Designing a nanobody against a DUF2470 domain-containing protein

The target is a bacterial DUF2470 domain-containing protein, possibly one domain of a longer chain: MITETLTDLTPERVIEDARQFFTDEGALHSATIVDESETHITLGMFRSRMAISAFPDALEAGRTRVRVSSLRRTDAVGKFLAFIRTGGTEGAGTATE
The starting nanobody, with residues in both chains numbered sequentially along the sequence shown: QVQLQESGGGLVQAGGSLRLSCAASGRTFILERMGWFRQAPGKEREFVTAIDSTGYLRNYADSVKGRFTISRDNAKNTAYLQMNSLKPEDTAVYYCAGRERFSFDPTGDYDYWGQGTQVTVSS

A model of the two together, with the target as the first chain:
Amino acid sequence: MITETLTDLTPERVIEDARQFFTDEGALHSATIVDESETHITLGMFRSRMAISAFPDALEAGRTRVRVSSLRRTDAVGKFLAFIRTGGTEGAGTATE
Amino acid sequence: QVQLQESGGGLVQAGGSLRLSCAASGRTFILERMGWFRQAPGKEREFVTAIDSTGYLRNYADSVKGRFTISRDNAKNTAYLQMNSLKPEDTAVYYCAGRERFSFDPTGDYDYWGQGTQVTVSS
């Protein structure tokens, strides 16, 4: 499954928020980091793998395009993308969807 | 009641392009999600793509990534599927689907379905 969206967060903030969302203590989903850069992260989890890339959008200046490739766990992808739409880290511990 | 009507299907040569449309009518509210599914003869119906009410959240099956693009025009309550670089394996009946309520899973629990439009890709 390929999922993409737009956000006002910088590419680097998207990747930082992905690390926090998936790997920090109290994270919604347990994951391990397989590979990471400022604009990409690959995560391993039970019977699943997720790759997240973030880059400036070619059409909407000031917006970041986020592209997620996931083997399974489309619910987890949806929850993460909802989290970054509400301002990322500010909503990390209080998301209610 | 919401009714979905697909259009734009037909016969095309491999490598060609088609654009499908799905117009929603009946109630005039904006569907939270619109999507496309397809079913080839002898196969189960499979998810192709979906788009949320904002138009920014888009999902693609791996088999169509980079070739298919979903969009929507909320003023016309219509979703569009641009299909490029078509292959014979894209041959199927394409169904438009709609969902009223938000869900994190783009592949399930669609409330409304169109009758389908045939897409045939010849080699």
The structures and the changes in binding described here were all computed; none was measured in an experiment.

The first design carried two substitutions, L57I in CDR2 and F104V in CDR3. It was a far poorer predicted binder than the starting design, which therefore stayed the running best. In the starting design, L57 only grazed the target's T3, E4, T5 and L81, while F104 lay against the target's D75, G78 and K79. The model could not place the changed design reliably, so its new contacts cannot be described. Valine is smaller than phenylalanine and has no aromatic ring, which may have cost contact at 104, but the two substitutions came together and neither can be blamed alone.

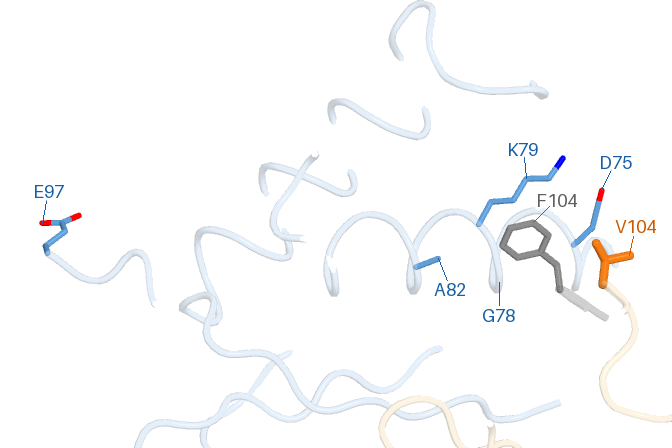
Close-up of F104V, with the old side chain in gray, the new one in orange and the target's D75, G78, K79, A82 and E97 in blue. Here and below, any dashes link polar atoms that lie close in one sampled model; some don't hold up in repeat predictions, and the text doesn't count them.

The second design changed two neighbors in CDR3, F104S and D105N. It was predicted to weaken binding greatly, and the running best was kept. Before the change, F104 covered D75, G78 and K79 of the target, and D105 formed a hydrogen bond to the target's T74. Afterward no trustworthy placement was found. Serine is small and polar where phenylalanine is large and greasy, and asparagine lacks aspartate's negative charge. Either loss might matter, and this design could not tell them apart.

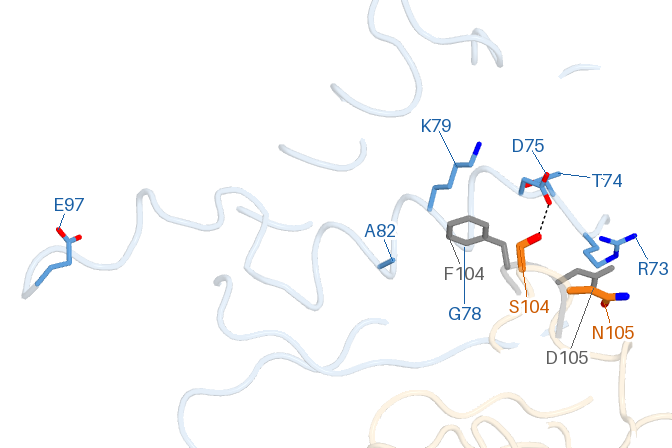
Close-up of F104S and D105N, with the target's R73, T74, D75, G78, K79, A82 and E97.

The third design carried D105N alone. Binding was again predicted to be far weaker, so the running best did not change. The aspartate's hydrogen bond to the target's T74 was the contact at stake, and the model gave no dependable picture of what replaced it. Asparagine is almost the same size as aspartate and is still polar, so the likeliest reason is the lost negative charge. This substitution was enough by itself to cause a large predicted loss, which left the part played by F104S in the previous design open.

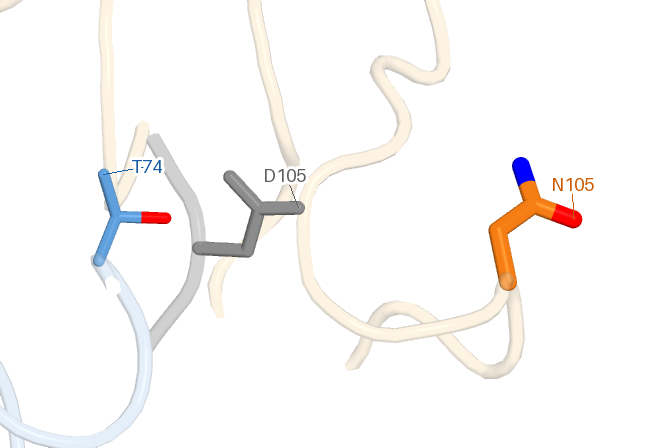
Close-up of D105N, the variant laid onto the earlier design's pose, with the target's T74.

The fourth design made two substitutions in CDR2, T54S and R58K. It was a better predicted binder and became the running best, so both were carried forward. T54 had made no steady contact with the target, and S54 came just within reach of the target's R85. At 58, the hydrogen bond to the target's E4 ran from backbone to backbone, and it was kept when the side chain changed. Elsewhere, the binder's K65 no longer sat close to the target's R67, another positive charge. Easing that repulsion may have helped, but the gain cannot be assigned to either substitution.

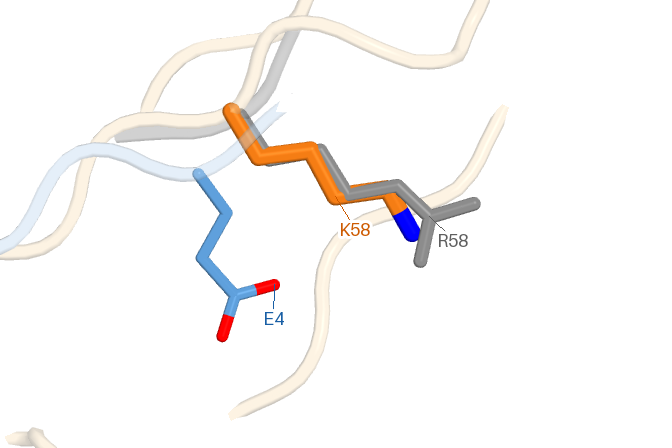
Close-up of R58K, with the target's E4.

The fifth design combined L57T in CDR2 with D105Q in CDR3. It was predicted to bind far more weakly, and the running best stood. In the running best, L57 rested against the target's L81, and D105 was only lightly in touch with T74. The model offered no firm placement for the new pair. Glutamine is longer than aspartate and uncharged, so the loss at 105 may again reflect the missing charge. With both positions changed at once, L57T could not be judged.

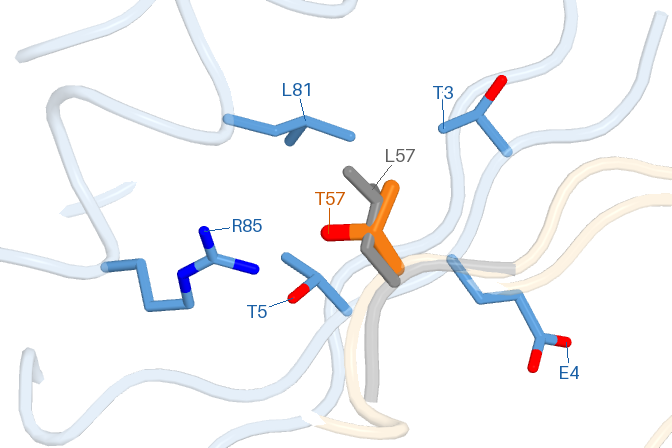
Close-up of L57T, the variant laid onto the earlier design's pose, with the target's T3, E4, T5, L81 and R85.

The sixth design carried Y56E in CDR2. It was predicted to strengthen binding and became the new running best. Y56 had lain against the target's L6. E56 kept that contact and added salt bridges to two target arginines, R63 and R85. The inference is simple: a negative side chain suits a spot next to two positive ones, and tyrosine carries no charge to offer them. This was a single substitution, so the predicted gain belongs to it.

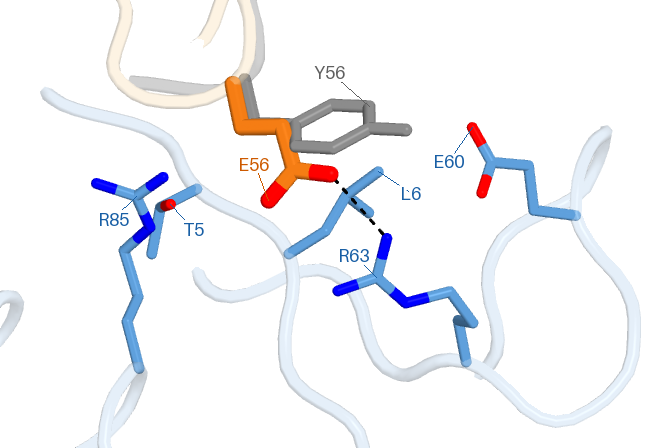
Close-up of Y56E, with the target's T5, L6, E60, R63 and R85.

The seventh design paired D52N in CDR2 with F104Y in CDR3. It was a much poorer predicted binder, and the running best was retained. D52 had formed a salt bridge with the target's R85, and F104 had covered D75, G78 and K79. No reliable placement came out for the changed design. Asparagine cannot form a salt bridge, while tyrosine keeps the aromatic ring but adds a polar hydroxyl. Either change could have done the harm, and the design does not separate them.

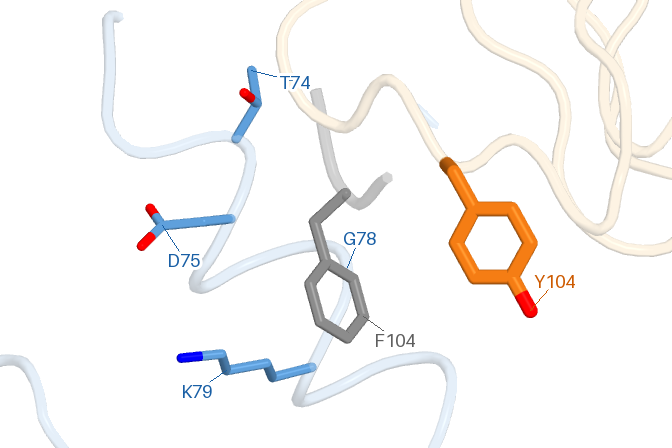
Close-up of F104Y, the variant laid onto the earlier design's pose, with the target's T74, D75, G78 and K79.

The eighth design carried F104S alone. The prediction was a large loss of binding, so the running best stayed in place. Here the new contacts could be seen. S104 formed a hydrogen bond to the target's D75 and still lay against it, but the contacts that F104 had made with G78 and K79 were gone. One hydrogen bond apparently did not make up for the large nonpolar surface that was removed. This isolates the position: losing the phenylalanine to serine was costly by itself.

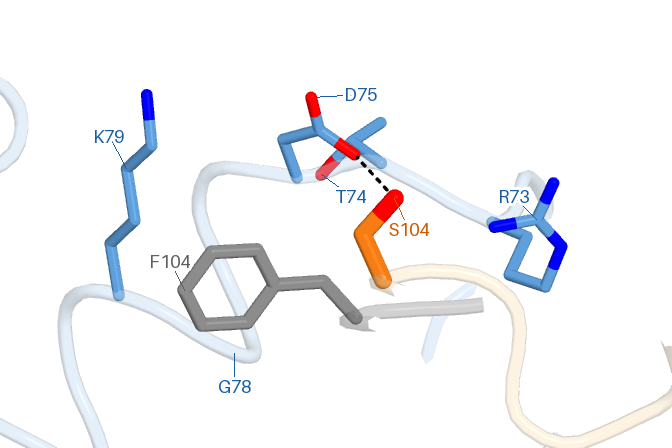
Close-up of F104S, with the target's R73, T74, D75, G78 and K79.

The ninth design carried L57T, this time without a change at 105. It was a better predicted binder and became the running best. L57 had only brushed the target's T3, E4, T5, L81 and R85, whereas T57 formed a hydrogen bond to T5 and rested against it. A likely reason is that threonine has a hydroxyl for hydrogen bonding and leucine does not. Other contacts shifted too. The binder's D105 regained its hydrogen bond to T74, D52 lost its salt bridge with R85, and E56 came near the target's E60, which has the same charge. The predicted gain came in spite of those last two changes. It also suggests that D105Q did the damage when the two were paired, although that earlier test was made before Y56E.

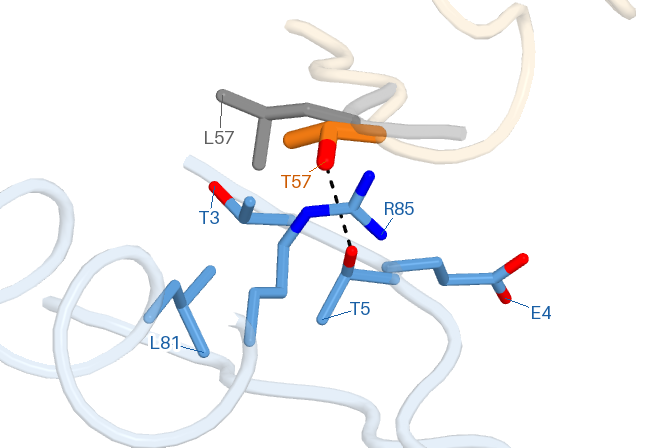
Close-up of L57T, with the target's T3, E4, T5, L81 and R85.

The tenth design carried S53A in CDR2. Its predicted binding was about the same, and the running best was left as it was. S53 had no steady contact with the target, and neither did A53. The substitution removes a hydroxyl, but with nothing on the target nearby to meet it, little change is what one would expect.

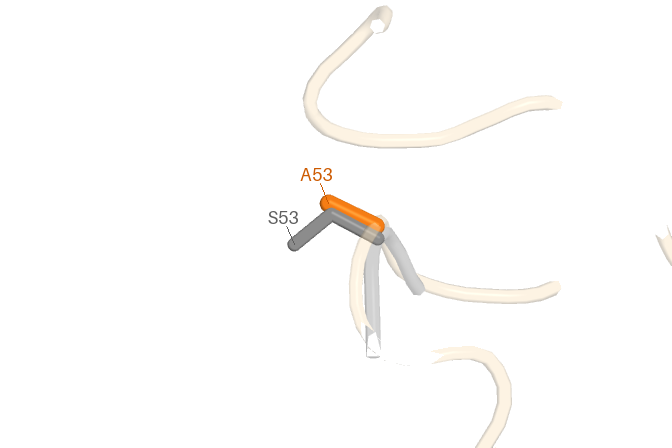
Close-up of S53A, where no target residue is close enough to be drawn.

The eleventh design carried E56N. It was predicted to weaken binding greatly, and the running best was kept. E56 had been resting against the target's L6 and forming salt bridges with R63 and R85, with the target's E60 also close by. The model could not settle on a placement for N56. Asparagine is polar but uncharged, so it cannot form salt bridges with the two arginines, and that is the probable cause. Moving away from the like charge of E60 did not rescue the design.

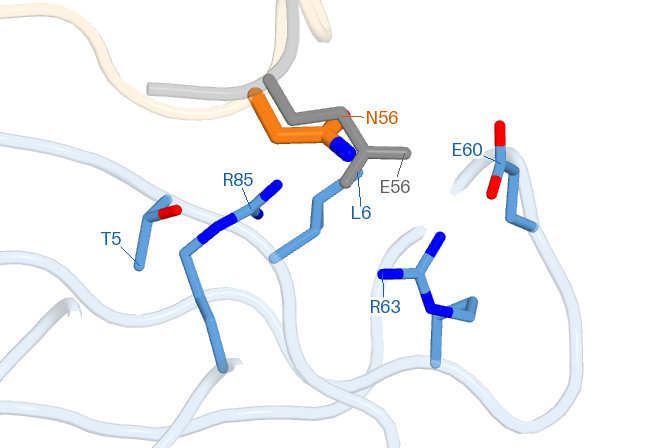
Close-up of E56N, the variant laid onto the earlier design's pose, with the target's T5, L6, E60, R63 and R85.

The twelfth design carried T57H. Binding was predicted to be far weaker, so T57 remained in the running best. T57 had been forming a hydrogen bond to the target's T5 and lying against it, and no dependable contacts were found for H57. Histidine can also form hydrogen bonds, so polarity alone does not explain the loss. Its larger ring may simply have fitted poorly where the small threonine had sat.

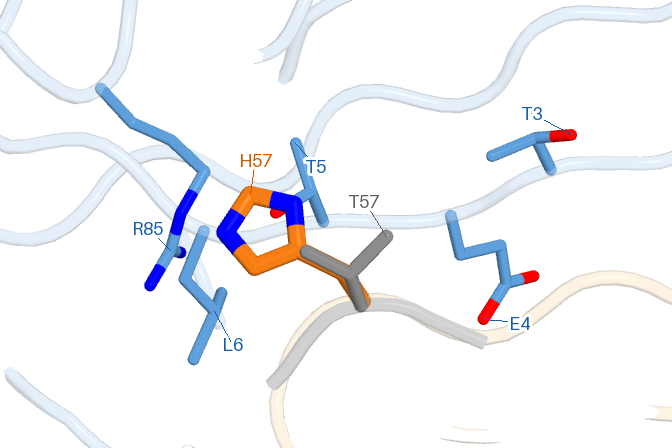
Close-up of T57H, the variant laid onto the earlier design's pose, with the target's T3, E4, T5, L6 and R85.

The thirteenth design carried D105S. It was a far poorer predicted binder, and the running best did not move. The contact at risk was once more the hydrogen bond from D105 to the target's T74, and the model gave no trustworthy view of S105. Serine can form hydrogen bonds, but it is shorter than aspartate and has no charge. As with asparagine, being polar was evidently not enough in the model.

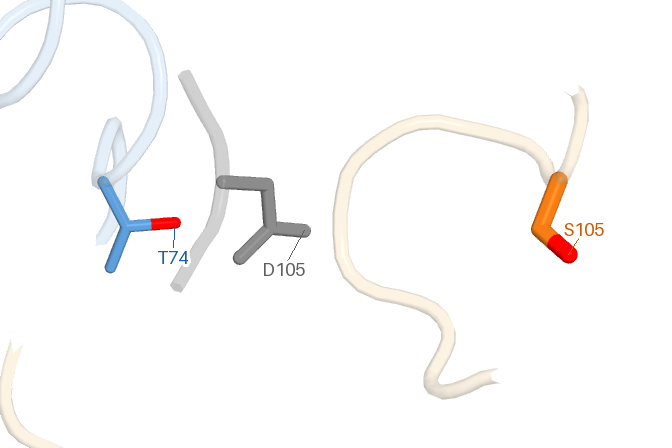
Close-up of D105S, the variant laid onto the earlier design's pose, with the target's T74.

The fourteenth design carried D105E. This too was predicted to cost a great deal of binding, and the running best was retained. Glutamate keeps the negative charge of D105, which had been hydrogen-bonded to the target's T74, but its side chain is longer. No firm placement was found for it. The inference is that charge alone does not satisfy this position, and that the shorter reach of aspartate matters as well.

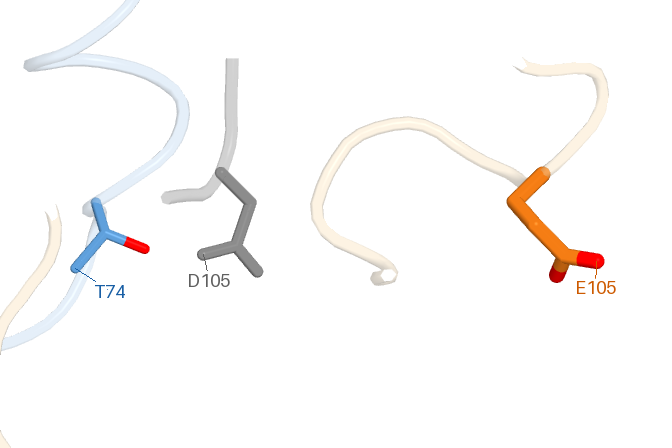
Close-up of D105E, the variant laid onto the earlier design's pose, with the target's T74.

The fifteenth design carried E56Y and K58R, which put the starting residues back at both positions. It was predicted to bind much more weakly, and the running best stayed. E56 had its salt bridges with the target's R63 and R85 and its contact with L6, and K58 had its backbone-to-backbone hydrogen bond with E4. The changed design could not be placed with confidence. Losing the negative charge at 56 is a plausible cause, in line with E56N, but K58R changed at the same time and its share is unknown.

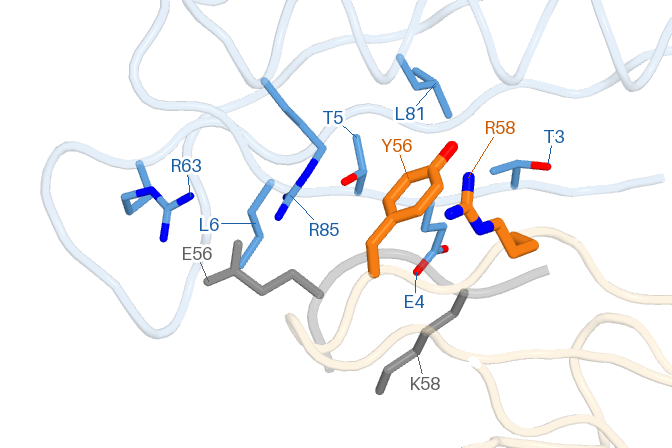
Close-up of E56Y and K58R, the variant laid onto the earlier design's pose, with the target's T3, E4, T5, L6, R63, L81 and R85.

The sixteenth design carried D105W. It was a far poorer predicted binder, and D105 was kept in the running best. The aspartate's hydrogen bond to the target's T74 was again what stood to be lost, and W105 had no reliable placement. Tryptophan is much bulkier than aspartate and uncharged, so it probably failed on both counts.

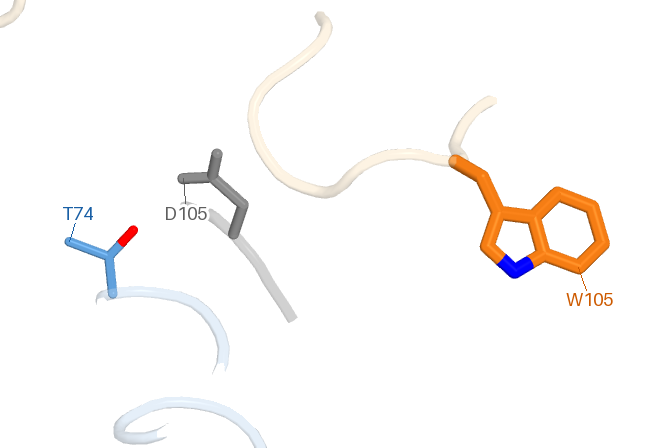
Close-up of D105W, the variant laid onto the earlier design's pose, with the target's T74.

The seventeenth design carried E56A. It was predicted to weaken binding, plainly but less severely than E56N had, and the running best held. A56 only skimmed the target's E4, T5 and L6, and the salt bridges with R63 and R85 were gone. So was a hydrogen bond between the binder's S54 and R85. Alanine has no charge and little surface, which fits the loss. The contacts do not explain why alanine was predicted to do less harm than asparagine.

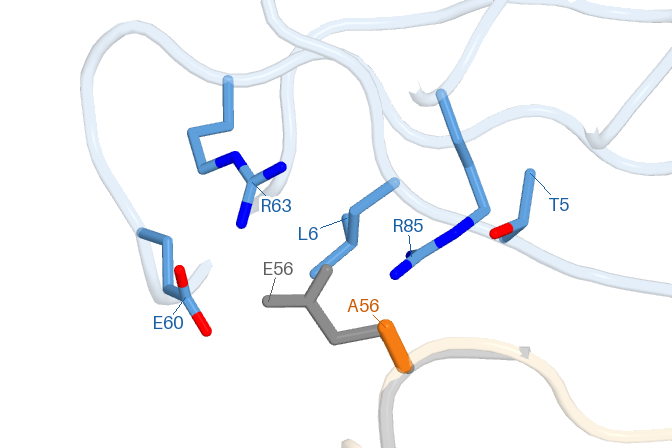
Close-up of E56A, with the target's T5, L6, E60, R63 and R85.

The overall best was the ninth design, which carried T54S, Y56E, L57T and R58K and was predicted to bind far better than the starting nanobody: QVQLQESGGGLVQAGGSLRLSCAASGRTFILERMGWFRQAPGKEREFVTAIDSSGETKNYADSVKGRFTISRDNAKNTAYLQMNSLKPEDTAVYYCAGRERFSFDPTGDYDYWGQGTQVTVSS

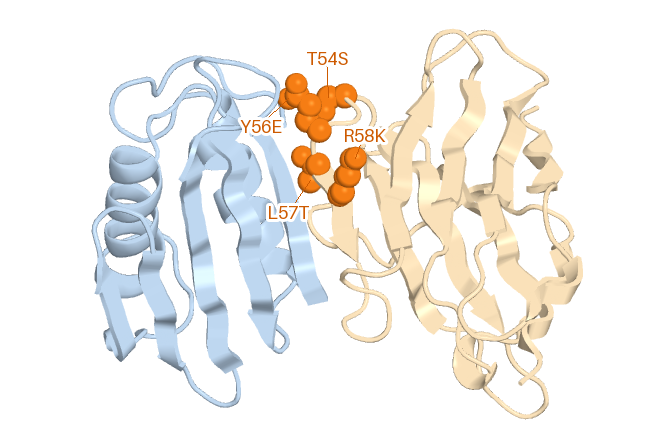
The whole final complex, with the target in pale blue, the binder in pale orange and the side chains that differ from the start as orange spheres.

What does this target want from a binder, as far as the predictions go? Whether any of these designs really binds is unknown, so these lessons describe what the model favored.

In CDR3, two positions carried much of the interface. Position 104 favored phenylalanine, whose broad aromatic side chain covered the target's D75, G78 and K79. Serine was costly there by itself. Valine and tyrosine appeared only in failed pairs, so the case against them is weaker. Position 105 favored aspartate, hydrogen-bonded to T74. Asparagine, serine, glutamate and tryptophan each brought a large predicted loss alone, and glutamine did so in a pair. Both the negative charge and the short side chain seem to be needed, so this residue is best left alone.

In CDR2, position 56 favored glutamate, which faced the target's R63 and R85 while resting against L6. The uncharged replacements asparagine and alanine were both predicted to weaken binding, and tyrosine did worse than glutamate in the one direct swap. Position 57 favored a small side chain able to form a hydrogen bond: threonine, bonded to T5, was predicted to beat leucine, and the bulkier histidine was strongly disfavored. Serine at 54 and lysine at 58 arrived together with a predicted gain, so neither has been shown to help alone. Position 53 made no contact, and changing it to alanine made little difference.

Several other contacts in the final model were never tested by substitution. F47 and P106 lay against the target's M1, and the side chain of D62 formed a hydrogen bond to the backbone of M1. N59 formed a hydrogen bond to T3, Y60 paired with I2 backbone to backbone, and K65 rested against I2. Keeping them is a sensible default rather than a demonstrated need.

The predictions therefore favor a negative charge facing the R63 and R85 pair, an aromatic side chain over D75, G78 and K79, an aspartate at T74 and a small hydrogen-bonding residue beside T5. They advise against removing the charge at 56, trimming F104 to serine, placing a bulky ring at 57, or replacing D105, even with a close relative.